Scientist: How does an antibody grip a short, mostly polar helix and its flanking loops, where acids and amides are already well served by water and little hydrophobic surface is on offer? The site belongs to a putative bacterial pterin-4-alpha-carbinolamine dehydratase.

The target sequence is: MSGYKLNEVELQNAISNLPGWTVKEGKLHKEYKFKSFAEAMGWMVSVAIYTEKIGHHPIWLNIYNLVKVDLITYDLGNVISNLDVELANKMEELSRGV

The starting antibody Fv is: VH: QVQLQESGPGLVKPSETLSLTCTVSGGSISSSSSSWGWIRQPPGKGLEWIGSIFDDGRTNYNPSLKSRVTISVDTSKNQFSLKMNSMTAADTAVYYCAREEVLKDDSGEKIVGAAIAYWGQGTLVTVSS VL: QSALTQPPSVSGAPGQRVAISCTGSSANIGYTLVVHWYQQLPRTAPKLLIYGNSNRPSGVPDRFSGSQSGTSASLVITGLQPEDEADYFCQSYDSSLNAYVFGTGTKVTVL

Backbone model:
């Protein structure tokens, strides 16, 4: 699945529906806090299944119950792409009910 | 200062295609910081967003109109255009072109969610019976 | 369904306060989903009046103010003036439709 660089208007409209997501140092960024390490890891594994499906992967760091996420598309010249927004939306979806 | 001006026929026959052009002055249509839209208003009624086009030519259309609408850009003329097929009397409206952009608050932070910052003067399109 | 609903009309005497509501849903008004307001004077194009819930563009008098709570937004005009007689529209981005949506519009009459 190929991506494309987002126009600034597109990006800001997409962020309006992504609670807690911001643009930080040119990356789409959020920090998740879960109840436990096991819940954080379970969420990360669920996301990882989706990342393999779409061929697009996050930069992320897990410390206990905290997961810091940065999304950027290297192949397009280190820009935020539609794939970054799709992954952010999936991360949000999986964080709510899984 | 950015200005937008609609041009095109004011009268369209039923079942035919509306074709409108918006000429942009005082700014570049190629900017990745803005997008360009069409909005219509039937006489005495409210506003309906038709669709928008981005700097790279990708479009986003109102789902209710998507099957009939094509928006295109001509960067060499600093213009973007609307074509709407299969016009009916219900499509009689004032048509506006517009510039959509991300604005900043008083502290200089970007507002999440773009606004329609600049509007053309509008052009009335009547679909004759 | 995804429509933003406004009262059809409100009125007030010069100097009075009027308020215009804009009622939506979680798909179009919420914590991160902002509301913009447009003023449309008779026989003119709309112009941006309030953006990002509460910010005023340069040249808009401070008697216009906006706010958002829950899935609703409000535009308030204090010190109502004859030139404020116009139609007012709220607008947001609806994430479920991937579309800009406008409110039904409110006519403000100055008595």
């Amino acid at each position: 699945m190929s991506g494309y660089k987002l126009n600034e208007v597109e990006l800001q409209n997409a962020i309006s529906n992504l609670p807690g997501w911001t643009v930080k140092e040119g990356k789409l960024h959020k920090e998740y806090k879960f109840k436990s390490f096991a819940e954080a890891m379970g969420w990360m594994v669920s996301v990882a299944i989706y990342t393999e499906k779409i061929g697009h992967h996050p930069i992320w760091l897990n410390i206990y119950n905290l997961v810091k996420v940065d999304l950027i598309t290297y192949d397009l010249g280190n820009v935020i792409s539609n794939l970054d927004v799709e992954l952010a939306n999936k991360m949000e979806e999986l964080s709510r009910g899984v | 200062q950015v200005q937008l001006q609609e041009s095109g026929p004011g009268l369209v026959k039923p079942s035919e295609t509306l074709s409108l052009t918006c000429t942009v002055s005082g700014g570049s249509i190629s900017s990745s910081s803005s997008s360009w839209g069409w909005i219509r208003q039937p006489p005495g009624k409210g506003l309906e967003w038709i669709g928008s086009i981005f700097d790279d030519g990708r479009t986003n259309y109102n789902p209710s109109l998507k099957s009939r609408v094509t928006i295109s850009v001509d960067t060499s003329k600093n213009q973007f255009s609307l074509k709407m097929n299969s016009m009916t009397a219900a499509d009689t409206a004032v048509y506006y072109c517009a510039r959509e952009e991300v604005l900043k608050d008083d502290s200089g932070e970007k507002i999440v969610g773009a606004a329609i910052a600049y509007w053309g003067q509008g052009t009335l399109v009547t679909v004759s019976s | 369904q995804s429509a933003l609903t406004q009262p059809p009309s409100v009125s007030g005497a010069p100097g009075q306060r009027v308020a215009i509501s804009c009622t939506g849903s979680s798909a179009n008004i919420g914590y991160t989903l902002v509301v913009h307001w447009y003023q449309q004077l008779p026989r003119t194009a709309p112009k941006l009046l309030i953006y990002g819930n509460s910010n005023r563009p340069s040249g808009v008098p401070d008697r216009f103010s906006g706010s958002q709570s829950g899935t609703s937004a409000s535009l308030v005009i204090t010190g109502l003036q004859p030139e404020d007689e116009a139609d007012y529209f709220c607008q947001s981005y609806d994430s479920s439709l991937n579309a800009y949506v406008f409110g039904t519009g409110t006519k403000v009459t100055v008595l």

Colleague: Every structure and binding outcome here is computed, and nothing is measured. H: and L: mark the binder's heavy and light chains, and target residues have no prefix. Numbering runs sequentially along each chain.

Scientist: Does binding survive H:Asp55Thr intact?

Colleague: No, it is predicted to weaken. In CDR-H2, H:Asp55 hydrogen-bonds to Asn7, just before the target helix, whereas threonine makes no lasting contact. A carboxylate is a good acceptor for an amide, so losing that bond plausibly explains the cost in this design. The aspartate stays.

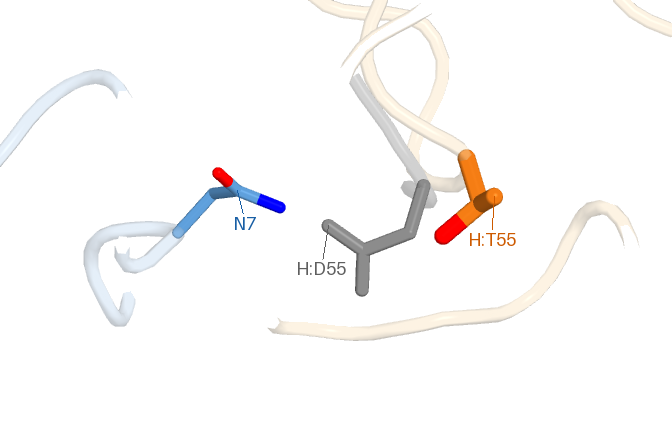
H:Asp55Thr beside target Asn7, with the old side chain gray, the new one orange and the target blue. Only one of the repeated predictions is pictured each time, with dashes for its possible hydrogen bonds; only those that persist from model to model count as bonds in the text.

Scientist: How would you categorise H:Ser35Ala/H:Arg58Tyr/L:Leu33Ile: affinity-enhancing, affinity-reducing or affinity-neutral?

Colleague: Strongly affinity-reducing, by prediction. Beforehand, H:Ser35 rests against Val9 and L:Leu33 against Ser16. H:Arg58, in CDR-H2, lies against Tyr4, hydrogen-bonds to the Lys5 backbone and forms a salt bridge with Glu10. The variant has no reliable bound structure. Tyrosine cannot replace that charge, which makes it a suspect, but this variant cannot separate the three edits. None is kept.

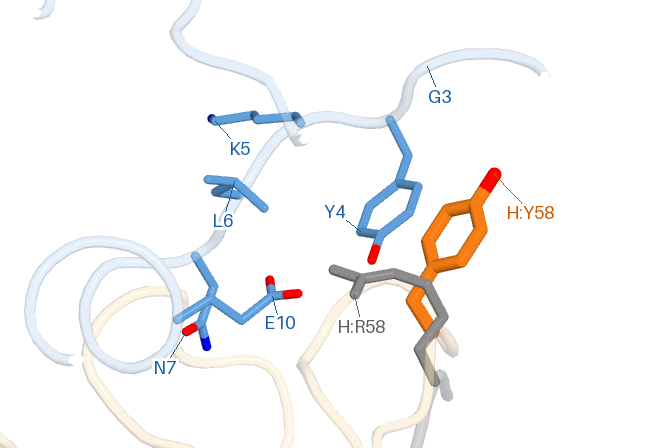
H:Arg58Tyr with target Tyr4, Lys5, Asn7 and Glu10.

Scientist: Does binding rise after H:Ser33Ala/H:Phe54Ser/L:Thr32Tyr?

Colleague: No, predicted binding stays about flat. Position H:33 remains marginal, and serine at H:54 gives up most of phenylalanine's packing against Asn7 and Glu10. In CDR-L1, L:Thr32 touches Ser16 and bonds to its backbone, while tyrosine reaches Pro19 and Gly20 and bonds to the Gly20 backbone instead. Elsewhere, H:Ser35 gains a hydrogen bond to Asn7 as H:Ser32 loses one, and H:Glu100 settles against Val9. Gains and losses may cancel, and the starting design stands.

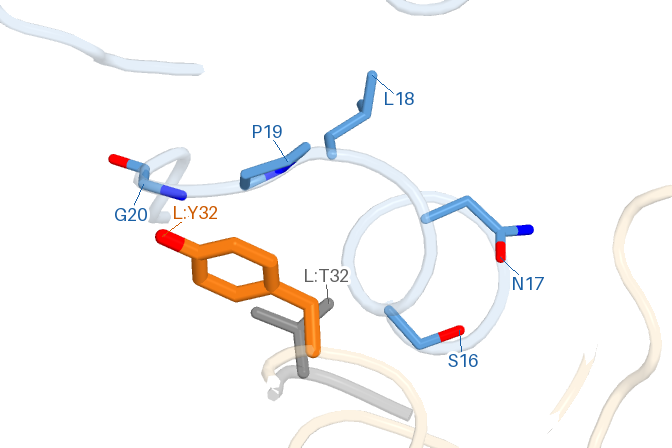
L:Thr32Tyr with the target stretch from Ser16 to Gly20.

Scientist: Does binding come through H:Val112Pro intact?

Colleague: Yes, and it is predicted to improve. Both side chains at this CDR-H3 position lie against Ile15 and Ser16 on the helix. H:Lys110 picks up packing with Gln12, while H:Ala114 loses it with Val9. Proline keeps a small nonpolar surface and restricts the backbone, so it may hold the loop in a binding shape, next to where H:Gly113 pairs with the Gln12 backbone. This becomes the best design so far.

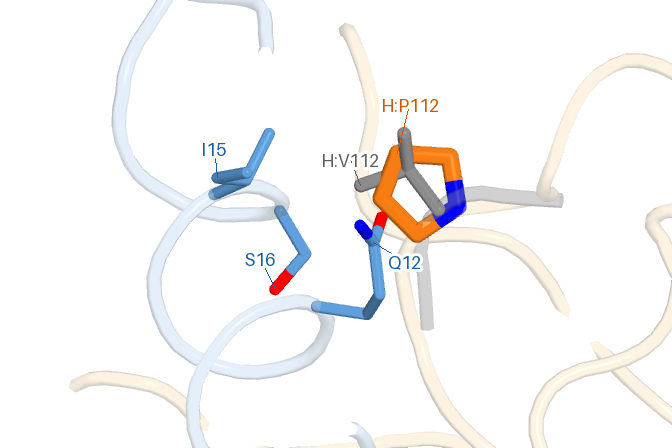
H:Val112Pro with target Gln12, Ile15 and Ser16.

Scientist: Is L:Thr32Arg affinity-enhancing, affinity-reducing or affinity-neutral?

Colleague: Affinity-reducing, with a large predicted loss. Threonine sits against Ser16 and hydrogen-bonds to its backbone, but with arginine the complex cannot be placed with confidence. Size alone seems an unlikely cause, since tyrosine is accommodated here alongside other edits. A long, charged side chain without a partner may be the trouble. The threonine stays.

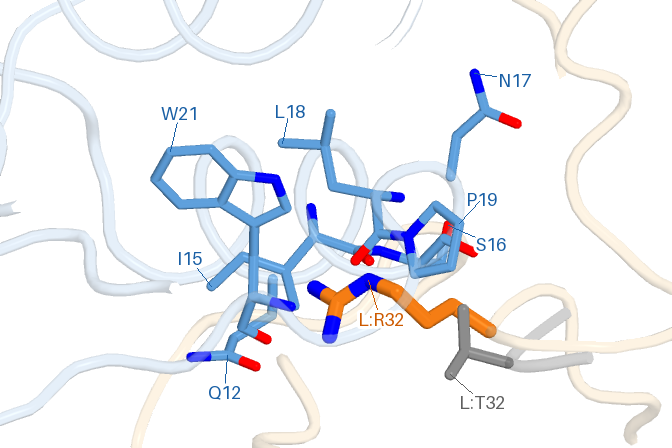
L:Thr32Arg laid onto the earlier design's pose, with target residues including Ile15, Ser16, Pro19 and Trp21.

Scientist: Can you determine whether binding rises after H:Ser33Asn?

Colleague: It stays flat in the prediction. Serine and asparagine both only graze Asn7, Glu8 and Val9 from CDR-H1, so the added amide apparently finds no useful partner. The edit is left out.

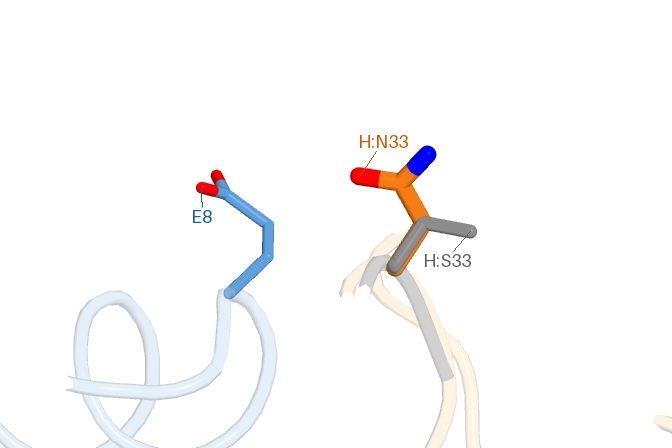
H:Ser33Asn near target Glu8.

Scientist: Does binding survive H:Gly57Glu/H:Glu100Trp/L:Ile29Ser?

Colleague: Yes, and modelled binding improves. Neither H:57 nor L:29 holds a target contact before or after, and H:100, in CDR-H3, only brushes Val9 as either residue. The changes appear elsewhere: H:Ala114 regains its packing with Val9, and L:Tyr93 gains a backbone hydrogen bond to Asn17. L:Val34 takes over packing against Ser16 from L:Thr32 and L:Leu33, and the threonine's hydrogen bond goes too. This suggests that the loops settle differently, though no single edit can take the credit. All three join H:Pro112 in the best design so far.

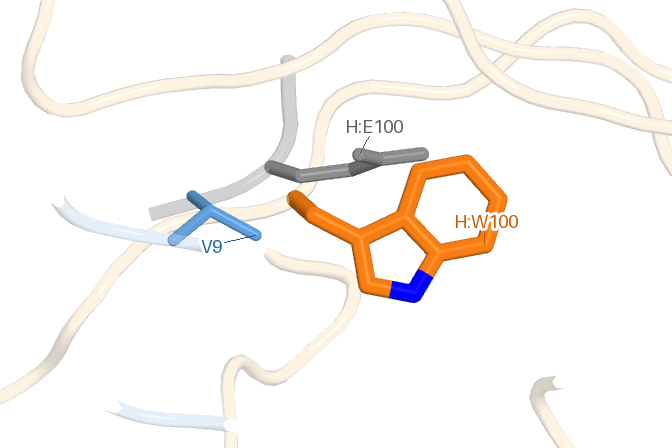
H:Glu100Trp near target Val9.

Scientist: Which category fits L:Thr32Asn: enhancing, reducing or neutral?

Colleague: Affinity-neutral, as computed. L:Thr32 now only skims Ser16, and asparagine does the same. With the packing supplied by L:Val34, another small polar residue seems to serve equally well. Threonine is retained.

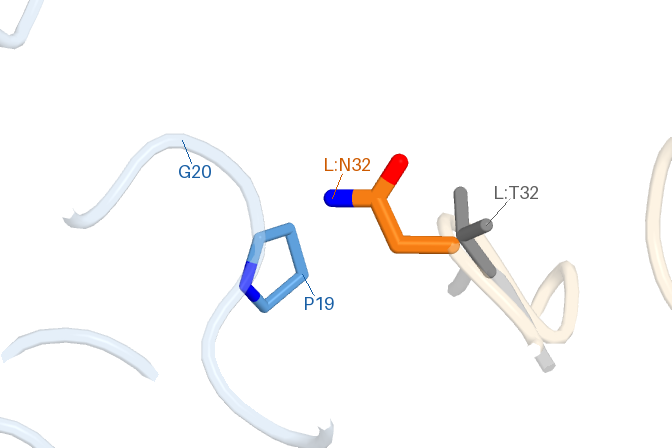
L:Thr32Asn with target Pro19 and Gly20.

Scientist: Does binding rise with H:Ser34Ala/H:Lys110Pro/L:Tyr100Phe?

Colleague: No, it is predicted to fall. Alanine at H:34 preserves the backbone hydrogen bond to Asn7. Proline at H:110, in CDR-H3, exchanges lysine's packing and salt bridge with Glu8 for contact with Gln12. Phenylalanine at L:100, in CDR-L3, still lies against Asn13 but lacks the hydroxyl to bond with it. L:Ser95 gains a hydrogen bond to Asn17, and L:Val34 loses its packing with Ser16. The lost polar pairings are likely causes, though their shares are unknown. The edits are dropped.

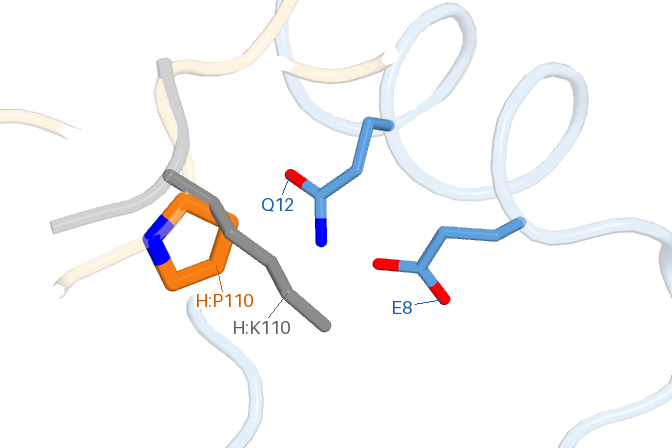
H:Lys110Pro with target Glu8 and Gln12.

Scientist: Does binding survive H:Arg58Tyr on its own?

Colleague: No, predicted binding weakens sharply. Arginine ties together Tyr4, the Lys5 backbone and Glu10, and with tyrosine no dependable arrangement emerges. A ring can offer packing, but it cannot reproduce a charged guanidinium that also donates hydrogen bonds. This supports the suspicion about the earlier triple variant containing this edit, without clearing its companions. Arginine stays.

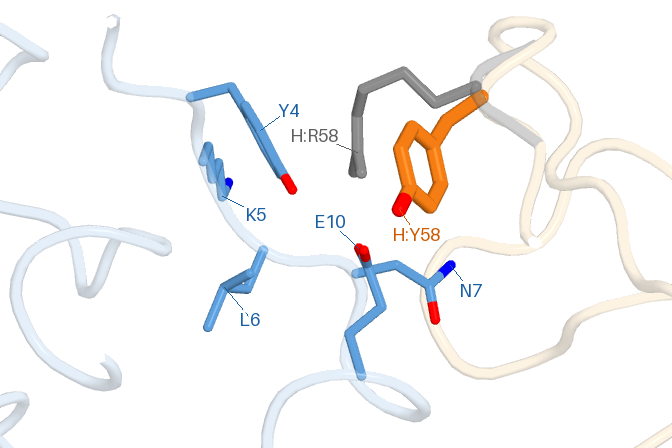
H:Arg58Tyr laid onto the earlier design's pose, with target Tyr4, Lys5, Leu6, Asn7 and Glu10.

Scientist: How would you categorise H:Asp55Val?

Colleague: Affinity-neutral in the prediction. Valine loses the hydrogen bond to Asn7, and the backbone bonds from H:Ser32 to Asn7 and Glu8 and from H:Ser34 to Asn7 also disappear. H:Phe54 gains packing against Val9. The contacts do not readily explain why this is tolerated when threonine is costly in the starting design; both the substitute and the background differ. Aspartate is kept, but its bond appears dispensable here.

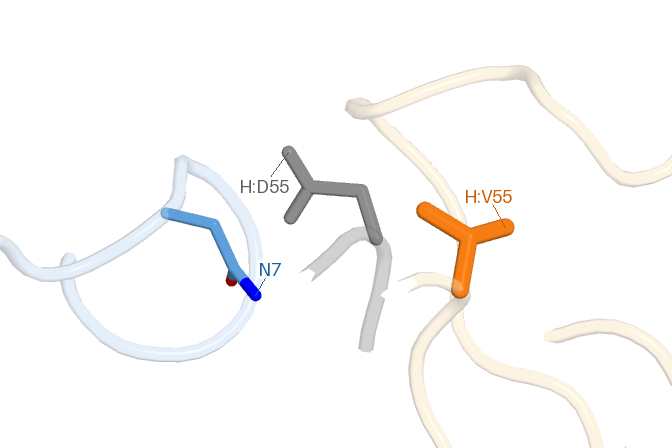
H:Asp55Val beside target Asn7.

Scientist: Does binding go up after H:Ser34Arg?

Colleague: No, it is expected to stay level. This CDR-H1 residue bonds to Asn7 through its backbone, and arginine does so too, which probably explains why the side chain matters little. Serine remains.

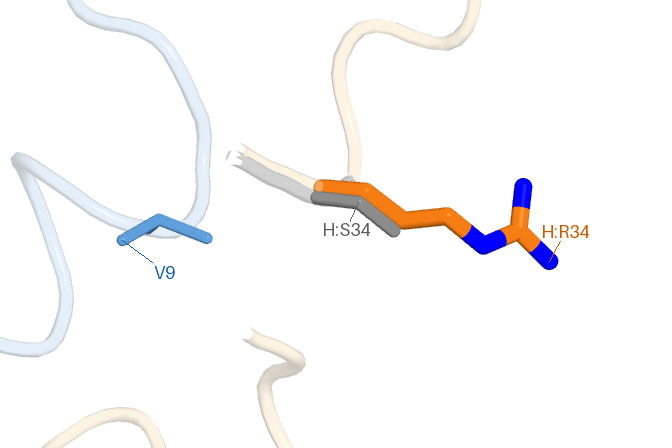
H:Ser34Arg near target Val9.

Scientist: Is binding intact after L:Gly30Asp?

Colleague: Yes, intact and about unchanged, as modelled. Glycine, in CDR-L1, has only glancing contact with Pro19. Aspartate also brushes the target's Arg96 but forms no salt bridge, so merely bringing opposite charges near each other seems insufficient. The edit is not adopted.

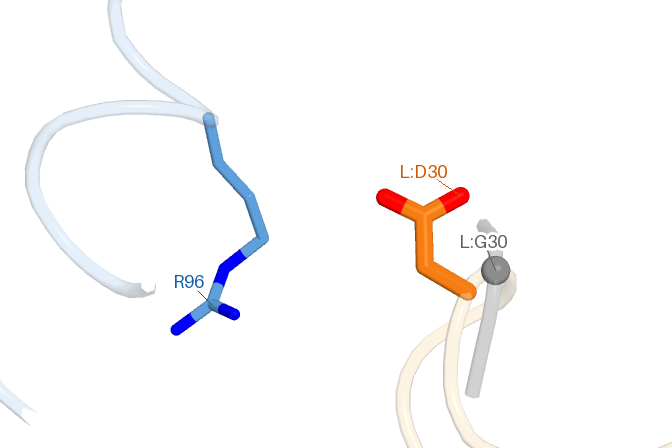
L:Gly30Asp near target Arg96.

Scientist: Is the reversion H:Glu57Gly enhancing, reducing or neutral?

Colleague: Neutral for predicted affinity. Neither residue engages the target from this CDR-H2 position. That suggests the earlier gain owes little to the glutamate and more to H:Trp100, L:Ser29 or both. The best design so far still carries H:Glu57.

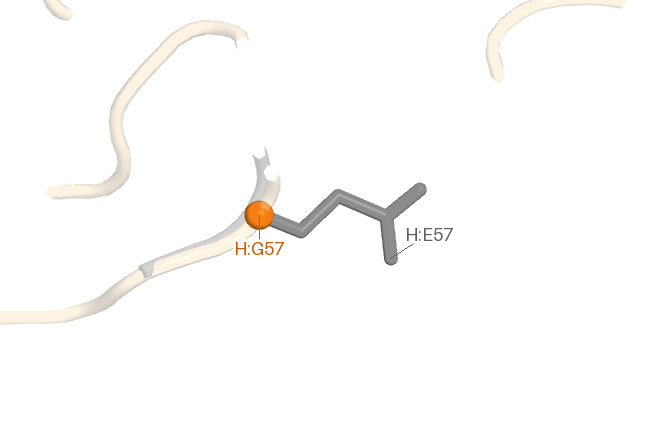
H:Glu57Gly, with no target residue close enough to be drawn.

Scientist: Does binding rise after H:Trp100Tyr?

Colleague: No, computed binding falls. Either ring only grazes Val9, but with tyrosine L:Val34 no longer packs against Ser16. That contact first appears in the variant that replaces glutamate with tryptophan here, so the large indole may support the arrangement of the loops in a way the smaller residues do not. Tryptophan stays.

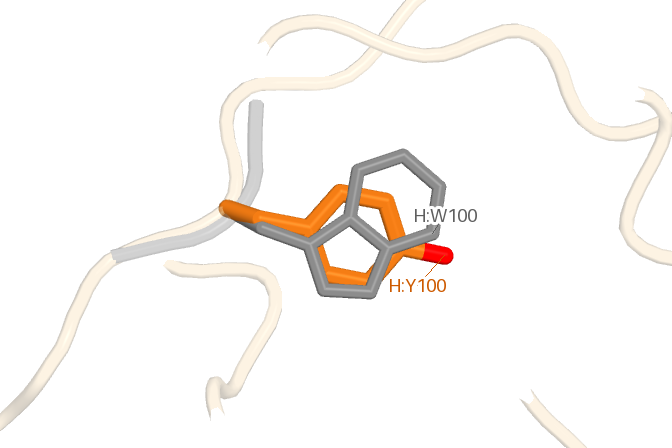
H:Trp100Tyr, with no target residue near enough to appear.

Scientist: Does binding withstand H:Ser32Gly?

Colleague: Yes, it is predicted to hold about steady. Glycine keeps the backbone hydrogen bond from CDR-H1 to Asn7 but loses the one to the Glu8 backbone, which apparently contributes little. Serine is carried on.

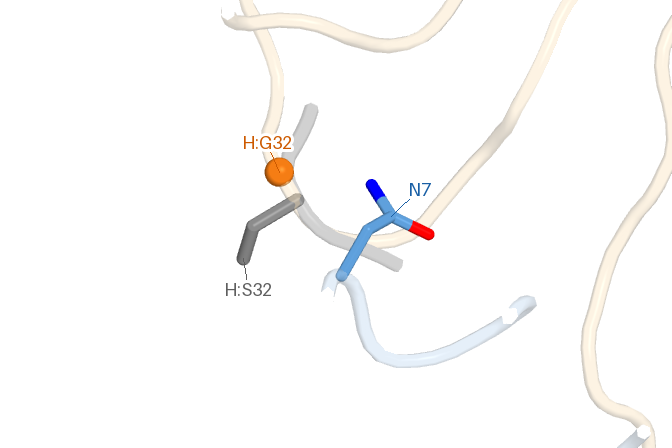
H:Ser32Gly beside target Asn7.

Scientist: Which affinity category does L:Tyr93Phe belong in?

Colleague: Affinity-neutral, by prediction. In CDR-L3, both residues rest against Asn13 and make a backbone hydrogen bond to Asn17. Neither interaction requires the hydroxyl, so ring and backbone seem sufficient. Tyrosine remains.

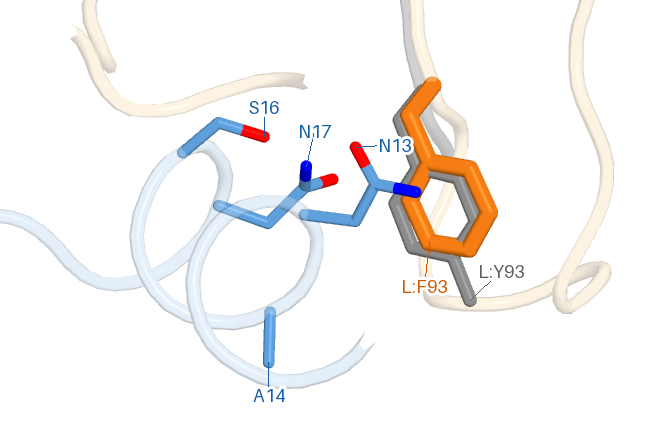
L:Tyr93Phe with target Asn13, Ala14, Ser16 and Asn17.

Scientist: Does binding rise after L:Tyr31Phe?

Colleague: No, modelled binding stays flat. Tyrosine hardly reaches Asn17 from CDR-L1, while phenylalanine packs against it. A nonpolar ring against a polar amide may simply add too little to matter. The edit is not kept.

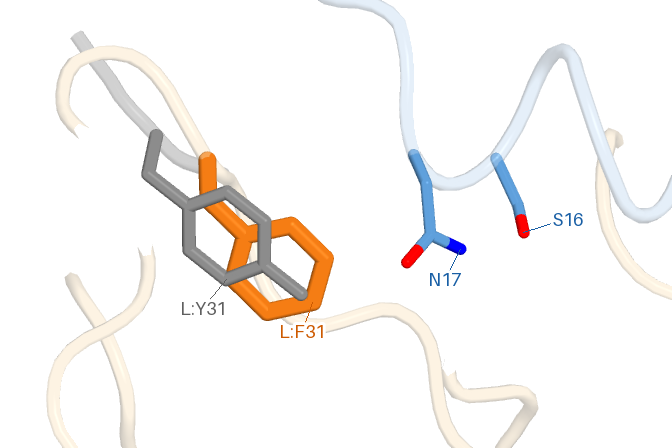
L:Tyr31Phe with target Ser16 and Asn17.

Scientist: Which design comes out best overall?

Colleague: The one carrying H:Gly57Glu/H:Glu100Trp/H:Val112Pro/L:Ile29Ser. It is predicted to bind far better than the starting design, and its interface is modelled with confidence.

Its sequence is: VH: QVQLQESGPGLVKPSETLSLTCTVSGGSISSSSSSWGWIRQPPGKGLEWIGSIFDDERTNYNPSLKSRVTISVDTSKNQFSLKMNSMTAADTAVYYCARWEVLKDDSGEKIPGAAIAYWGQGTLVTVSS VL: QSALTQPPSVSGAPGQRVAISCTGSSANSGYTLVVHWYQQLPRTAPKLLIYGNSNRPSGVPDRFSGSQSGTSASLVITGLQPEDEADYFCQSYDSSLNAYVFGTGTKVTVL

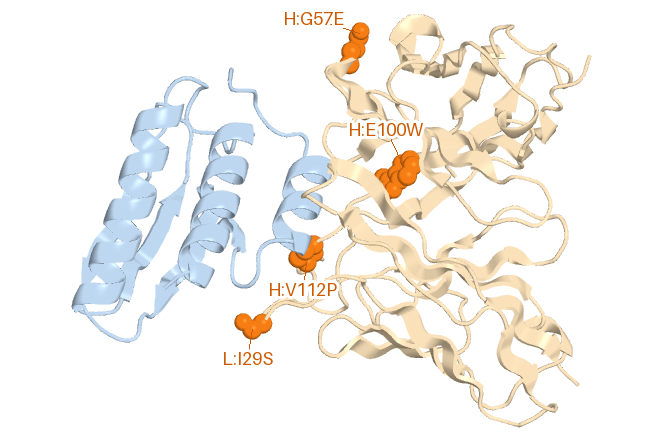
The whole final complex, with the target pale blue, the binder pale orange and the side chains that differ from the start as orange spheres.

Scientist: What does this target want from a binder?

Colleague: The predictions favor positive partners for its glutamates. The clearest case is arginine at H:58, which meets Glu10 while also engaging Tyr4 and the Lys5 backbone. Lysine at H:110 for Glu8 and a tyrosine hydroxyl at L:100 for Asn13 also look worth keeping, though that evidence comes from a combined variant.

Along the helix, they favor compact nonpolar residues in CDR-H3, with proline preferred to valine at H:112 against Ile15 and Ser16. H:Val102 and H:Ala114 cover Val9 and H:Gly113 bonds to the Gln12 backbone, although no variant probes those three. Tryptophan is preferred to tyrosine at H:100, probably as indirect support. On the light chain, L:Val34 meets Ser16, and either tyrosine or phenylalanine at L:93 serves against Asn13.

The predictions argue most strongly against tyrosine at H:58 and arginine at L:32, and they call for care at H:55, where threonine is costly in one background and valine tolerated in another. Little is expected from the swaps seen at H:32 and H:34, which bond through their backbones, or at the peripheral H:33, L:30 and L:31. The favored binder keeps its charged and hydrogen-bonding partners in place and supports the loops that present them.